User: The target is the penicillinase repressor from Bombilactobacillus.

Target sequence: MKRLTRRETDIMHVLWNATEALSARDIAQANPEISQNTIQSLIKKLLDENFIKVDGFKSTGTIYTRKFVPNISEQEYFFTTVSKKSFQKYLTAFITDNNNARELQDLKTKVNKRLKELQ

Starting antibody Fv, with heavy (HC) and light (LC) chains each numbered sequentially: VH: DVQLVESGGGLVQPGGSRKLSCAASGFTFKKYFMHWVRQAPEMGLEWVAYIFYGGGLAYYGDTVKGRFTISRDNPKNTLFLQMTSLRSEDTAMYYCARNLQILFFTVRAMAYWGQGTSVTVSS VL: NIMLTQSPSSLAVSAGERVTMSCKSTQSLLEEHSDINYLAWYQQKPGQSPKLLIYWGDIRASGVPDRFTGSGSGTDFTLTINSVQPEDLAVYYCHQSYRGFTFGGGTKLEIK

Co-folded model of the target and the binder:
Amino acid sequence: MKRLTRRETDIMHVLWNATEALSARDIAQANPEISQNTIQSLIKKLLDENFIKVDGFKSTGTIYTRKFVPNISEQEYFFTTVSKKSFQKYLTAFITDNNNARELQDLKTKVNKRLKELQ
Amino acid sequence: DVQLVESGGGLVQPGGSRKLSCAASGFTFKKYFMHWVRQAPEMGLEWVAYIFYGGGLAYYGDTVKGRFTISRDNPKNTLFLQMTSLRSEDTAMYYCARNLQILFFTVRAMAYWGQGTSVTVSS
Amino acid sequence: NIMLTQSPSSLAVSAGERVTMSCKSTQSLLEEHSDINYLAWYQQKPGQSPKLLIYWGDIRASGVPDRFTGSGSGTDFTLTINSVQPEDLAVYYCHQSYRGFTFGGGTKLEIK
Repeated sequence: MKRLTRRETDIMHVLWNATEALSARDIAQANPEISQNTIQSLIKKLLDENFIKVDGFKSTGTIYTRKFVPNISEQEYFFTTVSKKSFQKYLTAFITDNNNARELQDLKTKVNKRLKELQ
Repeated sequence: DVQLVESGGGLVQPGGSRKLSCAASGFTFKKYFMHWVRQAPEMGLEWVAYIFYGGGLAYYGDTVKGRFTISRDNPKNTLFLQMTSLRSEDTAMYYCARNLQILFFTVRAMAYWGQGTSVTVSS
Repeated sequence: NIMLTQSPSSLAVSAGERVTMSCKSTQSLLEEHSDINYLAWYQQKPGQSPKLLIYWGDIRASGVPDRFTGSGSGTDFTLTINSVQPEDLAVYYCHQSYRGFTFGGGTKLEIK
């Protein structure tokens, strides 16, 4: 899976946190530091690489503007770009340095539940 | 510590206007999407508005669309709700809220809430 | 627009009893691509702001006791309190964030 640039990530964060499909104009309004022309170029790249897809149109009279949704979840993207070994290292550090016994007990419960499912 | 403090409530006449504020601290405000939620006396929770971290895009509940405007001043760590054409049914406690963050994931669940500011619309 | 219907509207139980309450959605809240249900549960004690209990249908928020369990998927969700404590007196709201944002009407829990 391709690693997103900073600006591509900003667009994806907007789309992952929207509760409806967004037009290029909507995406630009949510990212005011990125020019409209740059937004259009980034959307094309994200479409070509299947990070987003078209899901509906917005009509402004005789003109129809495409709307976009994510084609991959934020969670799926995270797990395809962070190695399993790297994630396990950070998880181990999180557990080792955690002084909140309740959080650790909650994690233990979740692990035990999954282990029971695999039996 | 994440803190959200609402202010600007009070008594207002029907048809009037009022601007609520929510002062944020303990987190990087400009990186978060924010909500307004209200609760009429003895009633349930009603979602009011949602604003994207850039401030240029927002969603509204059907009961307030066209009358309320959510906005933010990211340099000042402040969220706003401009209310106009107020009606008696807008009488409520108004809360601001921030989404949960897990690692770098934003969860669209409101983990942090202010104490609320009360708006009463009455003659 | 997605509507959420909670039942019962109220109930009273003795401390130590097991309680279940329902939240039903007019549309599926499951994002099949991620296998995430965009359903949360909130607790609001008298005179207090709401508190997040459960997100993504079944994940307990930090600091929430393990007696609180979320379950269900798609359109049907349940909040279970396995051994109700006196401090659990509250109104419980479900909330969807799949398309738009909608609260259910609430379930009021009283302790006899």

All structures here are predicted, and every binding verdict is computed from them rather than measured.

Is binding to the target worse or better with HC Leu103→Phe + LC His33→Leu?

Advisor: Far better, as predicted. The starting antibody has no reliable placement, but now HC Phe103 in CDR-H3 rests against target Tyr90, and LC Leu33 in CDR-L1 lies along target Pro70 to Ser73. Both plausibly bury nonpolar surface, though their contributions cannot be separated. This becomes the template.

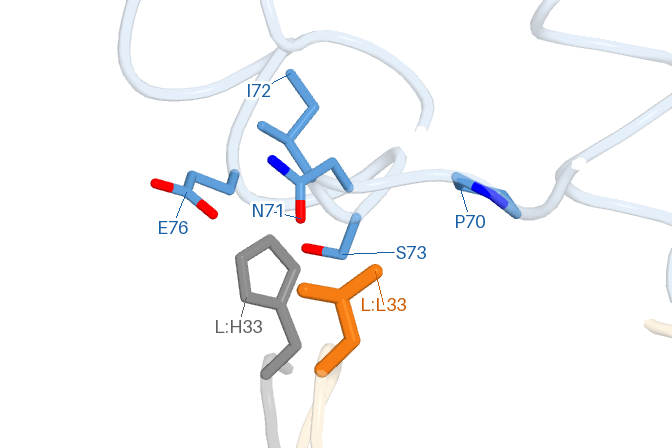
LC His33→Leu, with the old side chain gray, the new one orange, and target Pro70 to Ser73 and Glu76 blue. Only one of the repeated predictions is pictured each time, with dashes for its possible hydrogen bonds; the discussion ignores those that don't recur across predictions.

User: Rate HC Gly54→Asp + HC Gly56→Asp as positive, negative or null for affinity.

Advisor: Strongly negative, by prediction. These CDR-H2 glycines graze target Gln29, Ala30 and Pro32, and the variant no longer docks convincingly. Two carboxylates may be costly to bury beside uncharged residues. The template stays.

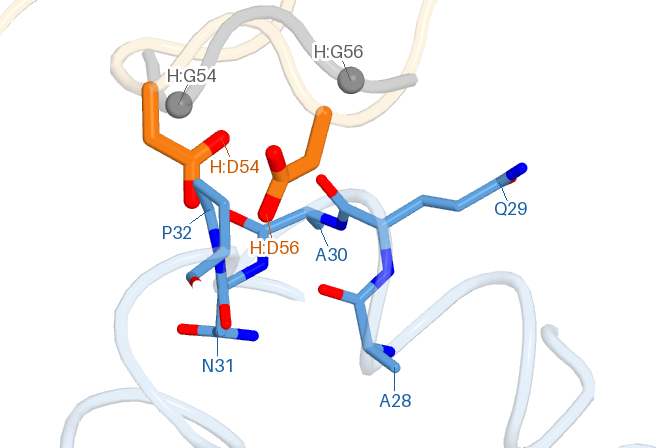
HC Gly54→Asp + HC Gly56→Asp, overlaid on the template's pose beside target Ala28 to Pro32.

User: After HC Phe103→Arg + HC Arg108→Lys, does the binder attach better than before?

Advisor: No, it is expected to attach less well, so neither is kept. HC Arg103 loses the ring's contact with target Tyr90. HC Lys108 retains a hydrogen bond to the target Ala18 backbone and contact with Asn17, but lacks arginine's backbone bond to Trp16 and contact with Thr19. Either mutation could be responsible.

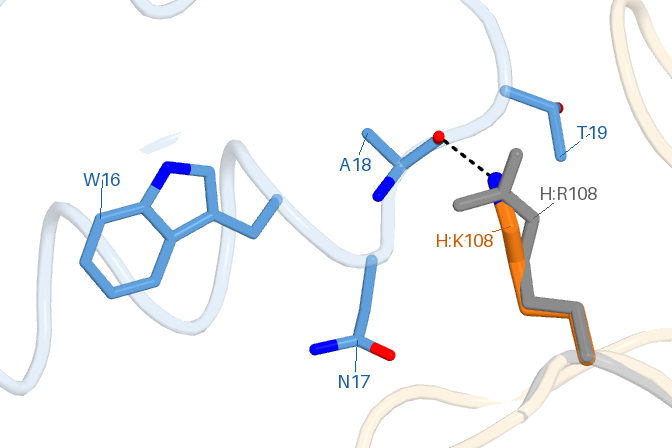
HC Arg108→Lys near target Trp16 to Thr19, with the template overlaid on the new pose.

User: Is binding worse or better with HC Gly54→Ala?

Advisor: Better, in the model. Where glycine only brushes target Ala30 and Pro32, alanine sits against Pro32. A methyl group seems to suit that nonpolar ring, even though HC Phe52 loses contact with target Ala30, and HC Tyr53 with target Val14. HC Ala54 joins the template.

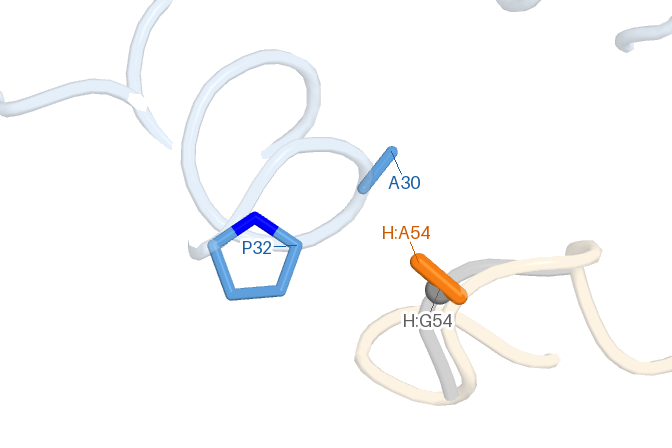
HC Gly54→Ala beside target Ala30 and Pro32.

User: Is HC Gln101→Lys positive, negative or null for affinity?

Advisor: Null is the prediction. Neither side chain at this CDR-H3 position holds a target contact, which may explain why the charge matters little. HC Phe33 and HC Tyr53 leave target His13 without evident cost. The template is unchanged.

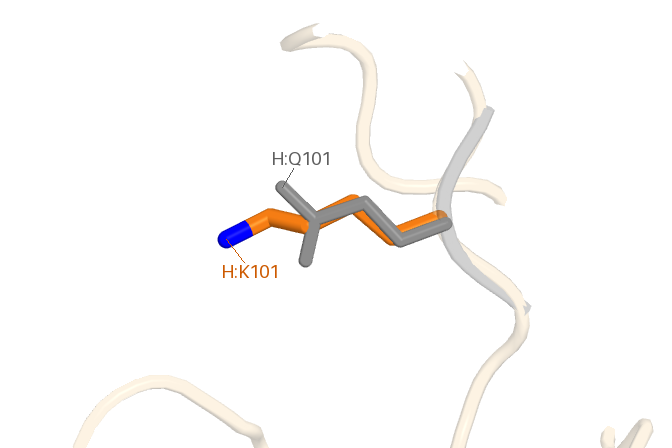
HC Gln101→Lys, with the template overlaid on the new pose and no target residue close enough to draw.

User: Does the antibody attach better after HC Leu100→His + LC Phe101→His?

Advisor: No, modelled binding weakens, and both are dropped. HC position 100 has no lasting contact either way, and both rings at LC position 101 meet target Thr19. HC Tyr50 shifts its hydrogen bonding from target Asn17 to Thr19 and Glu20, while contacts with target His13 and Asn31 disappear. Neither mutation can be singled out.

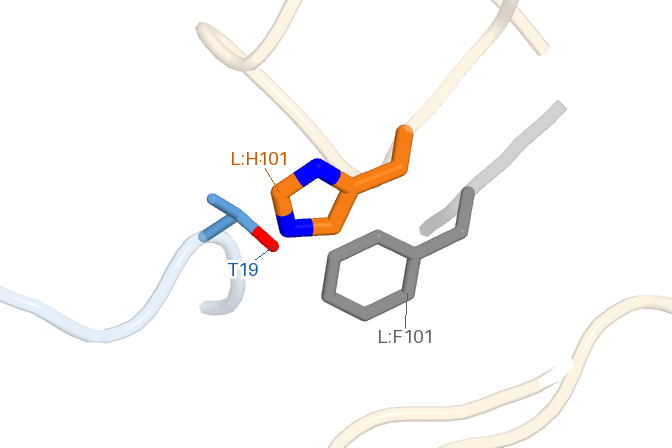
LC Phe101→His beside target Thr19.

User: Is binding worse or better with LC Gly100→Val?

Advisor: Worse, as computed. This CDR-L3 residue keeps its backbone hydrogen bond to target Thr19 and adds contact with Glu20, so the contacts do not explain the decline. Perhaps the loop needs a backbone shape that comes more easily to glycine, which stays.

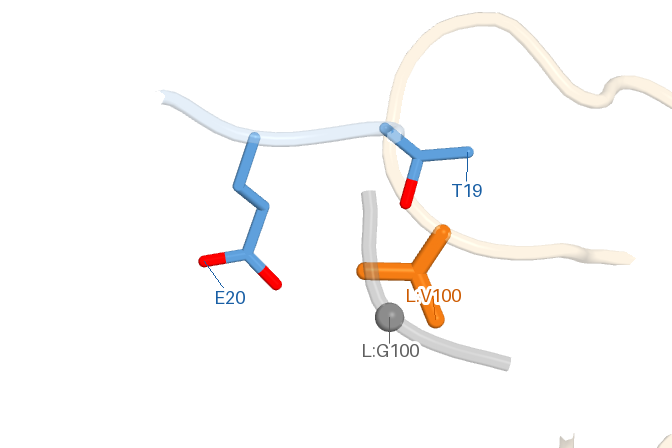
LC Gly100→Val next to target Thr19 and Glu20.

User: Rate the effect of HC Asn99→Gln + LC Phe101→His on affinity.

Advisor: Most likely null, the model suggests. The longer HC Gln99 gains a hydrogen bond to target Asn17, and LC His101 still meets target Thr19. HC Tyr50 again shifts to target Thr19, and contacts with target His13 and Asn31 again vanish. Gains may offset losses, and the template stands.

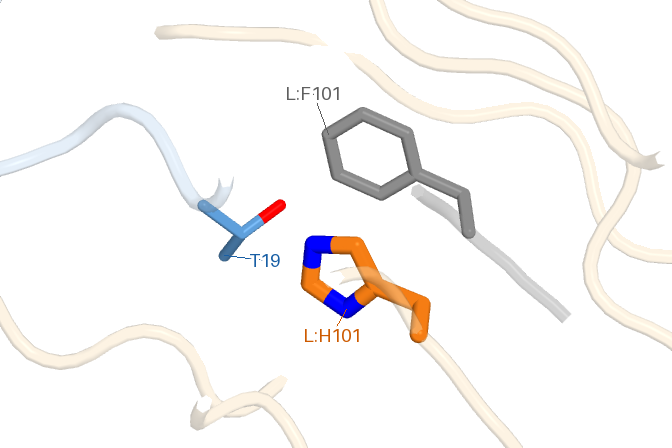
LC Phe101→His with target Thr19.

User: Can you say whether HC Gly56→Leu makes the binder attach better?

Advisor: It attaches less well in the prediction. Glycine skims target Gln29, whereas leucine presses against Gln29 and Pro32, but neighbouring HC Leu57 loses target Ala30. Bulk here may disturb how CDR-H2 settles, which would also fit the aspartate round. Glycine is retained.

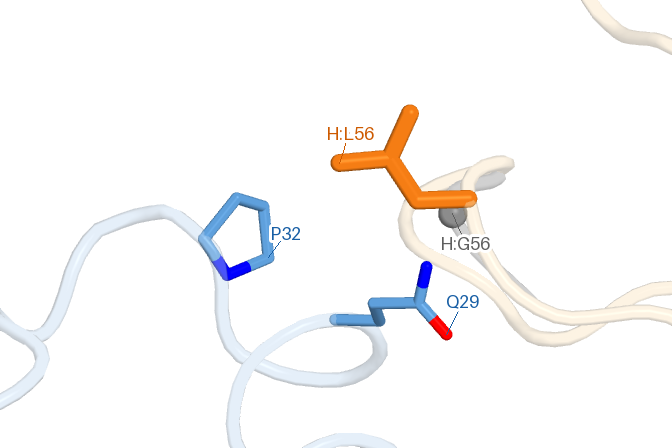
HC Gly56→Leu by target Gln29 and Pro32, with the template overlaid on the new pose.

User: Is binding worse or better with HC Phe33→Ile + LC Ser34→Asp?

Advisor: Neither; predicted binding is about unchanged. In CDR-H1, HC Ile33 keeps the contact with target Asn17 but not His13. LC Asp34, like serine, only grazes target Ser73 and Gln75. Among other shifts, HC Phe52 gains target Asn17 while HC Phe103 loses target Tyr90. The pair is not adopted.

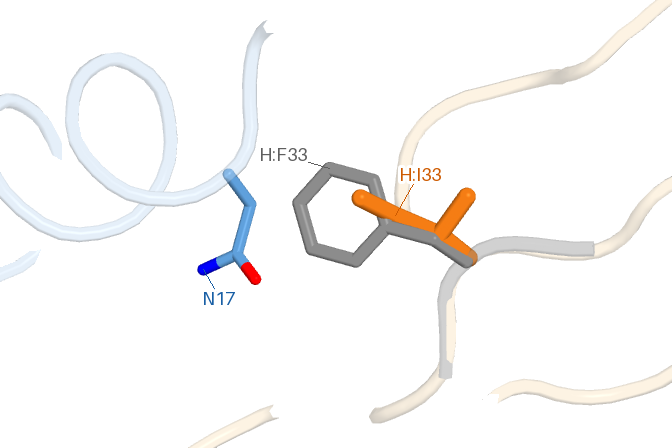
HC Phe33→Ile near target Asn17, with the template overlaid on the new pose.

User: Rate HC Phe33→Ile + HC Tyr53→Pro as positive, negative or null.

Advisor: Positive for predicted affinity, and both enter the template. HC Ile33 again touches only target Asn17, while HC Pro53 gives up tyrosine's contact with target His13 and hydrogen bond to Asn31. HC Phe52 gains target Asn17, HC Leu57 trades target Leu22 for Gln29, and hydrogen bonds to the target backbone at Trp16 and Asn17 go. These contacts hardly explain the gain. Proline may favourably shape CDR-H2, but it is not tested alone.

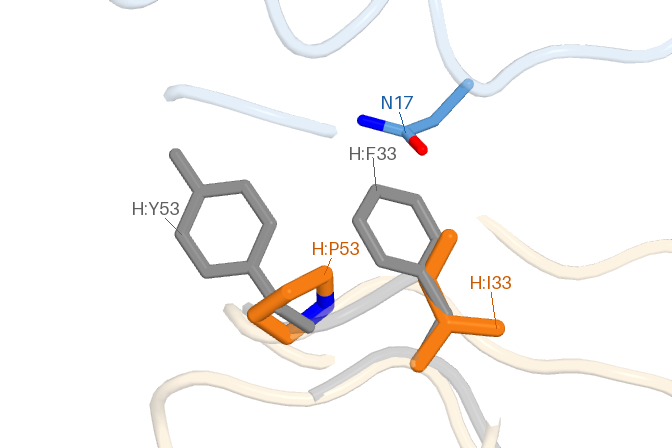
HC Phe33→Ile + HC Tyr53→Pro with target Asn17, the previous template overlaid on the new pose.

User: After HC Lys30→Ser + HC Gln101→Lys, does it attach better?

Advisor: No, about as before in the model. Neither position engages the target steadily, before or after, so both probably lie outside the binding surface. HC Phe104 loses target Tyr90 with little apparent effect. Neither mutation is carried forward.

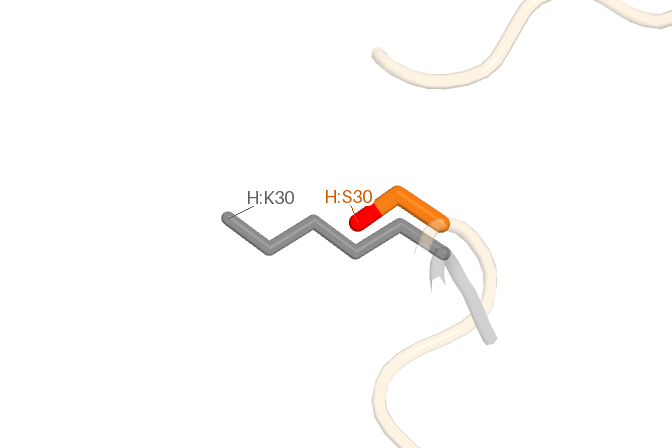
HC Lys30→Ser, with no target residue near enough to draw.

User: Is binding worse or better with HC Phe104→Gly + HC Arg108→Glu?

Advisor: Far worse, by prediction, with no dependable binding arrangement. In the template, HC Phe104 lies against target Phe78 and Tyr90, and HC Arg108 against target Thr19. Glycine removes the aromatic ring, and glutamate may sit poorly near the target loop's backbone carbonyls. Either could matter, and both are discarded.

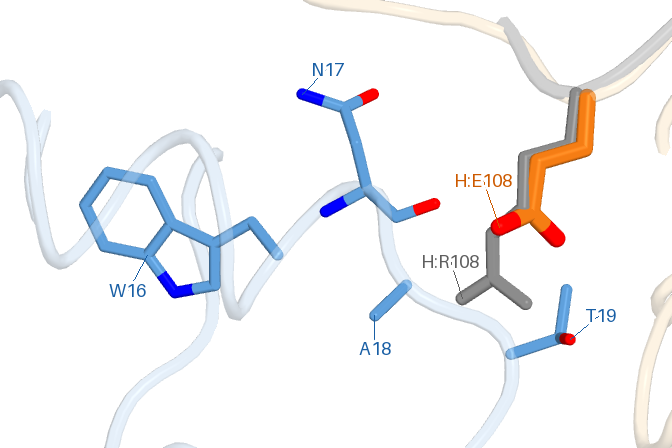
HC Arg108→Glu, overlaid on the template's pose beside target Trp16 to Thr19.

User: How does LC Arg99→Asp + LC Gly100→Tyr rate for affinity?

Advisor: Strongly negative, as computed. LC Arg99 brushes target Thr19 and the LC Gly100 backbone hydrogen-bonds to it, but the variant cannot be placed reliably. As with valine, losing glycine may strain the loop, although the charge reversal could contribute too. The template holds.

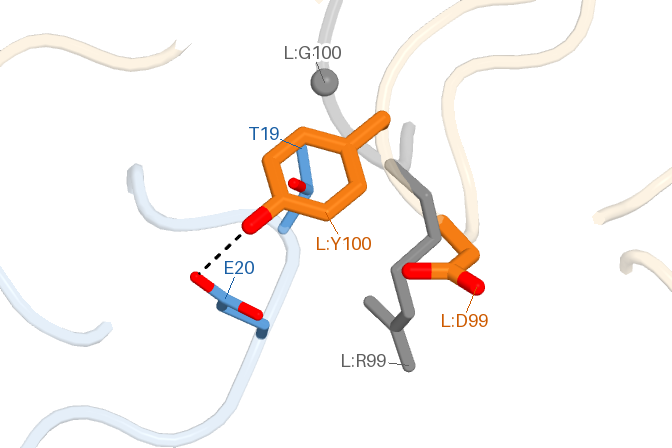
LC Arg99→Asp + LC Gly100→Tyr near target Thr19 and Glu20.

User: Does HC Phe52→His + HC Arg108→Tyr make it attach better?

Advisor: No, it is predicted to attach far less well, and no trustworthy complex emerges. HC Phe52 covers target Val14, Asn17 and Ala18, a partly nonpolar patch that histidine may suit poorly. Tyrosine replaces the flexible, charged HC Arg108 beside target Thr19. The effects cannot be separated, and neither is kept.

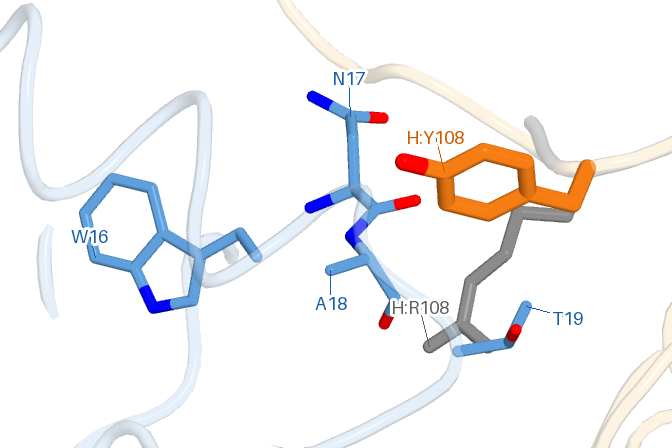
HC Arg108→Tyr, overlaid on the template's pose near target Trp16 to Thr19.

User: Is binding worse or better with HC Tyr50→Phe + HC Phe105→Trp?

Advisor: Worse, in the prediction, so the template stays. Without its hydroxyl, HC position 50 loses its light touch on target Asn17, Ala18 and Thr19. HC Trp105 meets target Glu74, Gln75 and Phe78 just as phenylalanine does. The missing hydroxyl or the larger ring could be the cause.

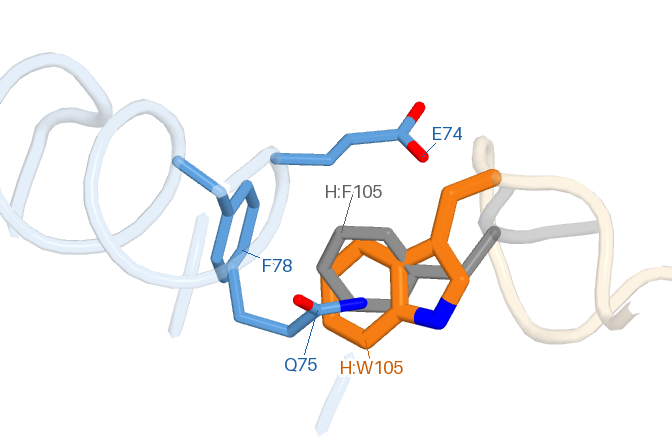
HC Phe105→Trp against target Glu74, Gln75 and Phe78.

User: Rate HC Leu57→Glu + LC Arg99→Lys as positive, negative or null.

Advisor: Strongly negative for modelled affinity, with no convincing docking. HC Leu57 rests on target Asp26, Gln29 and Ala30, where glutamate would risk repulsion from Asp26. Lysine preserves the charge at LC position 99, which only skims target Thr19, so glutamate is the likelier cause, though unproven. Both are dropped.

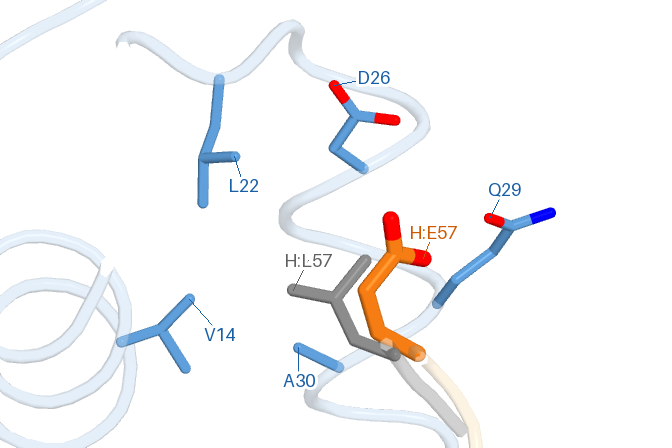
HC Leu57→Glu among target Val14, Leu22, Asp26, Gln29 and Ala30.

User: Which design is best overall?

Advisor: The template carrying HC Phe33→Ile + HC Tyr53→Pro + HC Gly54→Ala + HC Leu103→Phe + LC His33→Leu. It is predicted to bind far better than the start, with moderate confidence in its interface.

Its sequence: VH: DVQLVESGGGLVQPGGSRKLSCAASGFTFKKYIMHWVRQAPEMGLEWVAYIFPAGGLAYYGDTVKGRFTISRDNPKNTLFLQMTSLRSEDTAMYYCARNLQIFFFTVRAMAYWGQGTSVTVSS VL: NIMLTQSPSSLAVSAGERVTMSCKSTQSLLEELSDINYLAWYQQKPGQSPKLLIYWGDIRASGVPDRFTGSGSGTDFTLTINSVQPEDLAVYYCHQSYRGFTFGGGTKLEIK

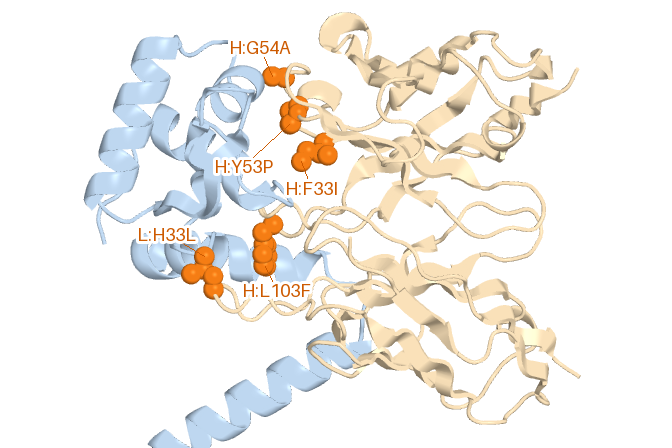
The whole final complex, with the target pale blue, the binder pale orange and the mutated side chains as orange spheres.

User: What does this target want from a binder?

Advisor: The predictions favour aromatic rings in CDR-H3: HC Phe103 on target Tyr90 and Phe94, HC Phe104 on target Phe78 and Tyr90, and HC Phe105 on target Glu74, Gln75 and Phe78. LC Leu33 adds a nonpolar side chain along target Pro70 to Ser73.

In CDR-H2 they favour largely nonpolar residues: HC Phe52 over target Val14, Asn17 and Ala18, small HC Ala54 at target Pro32, HC Leu57 by target Asp26, Gln29 and Ala30, and HC Tyr59 on target Glu20 and Leu22. HC Ile33, at target Asn17, is favoured together with HC Pro53. Target Thr19 is held by HC Arg108, LC Phe101 and the backbone of LC Gly100.

They argue against bulk at HC Gly56 or LC Gly100. Acidic residues in CDR-H2 and replacements for HC Arg108 or the contacting heavy-chain phenylalanines also look best avoided, although that evidence comes only from paired mutations.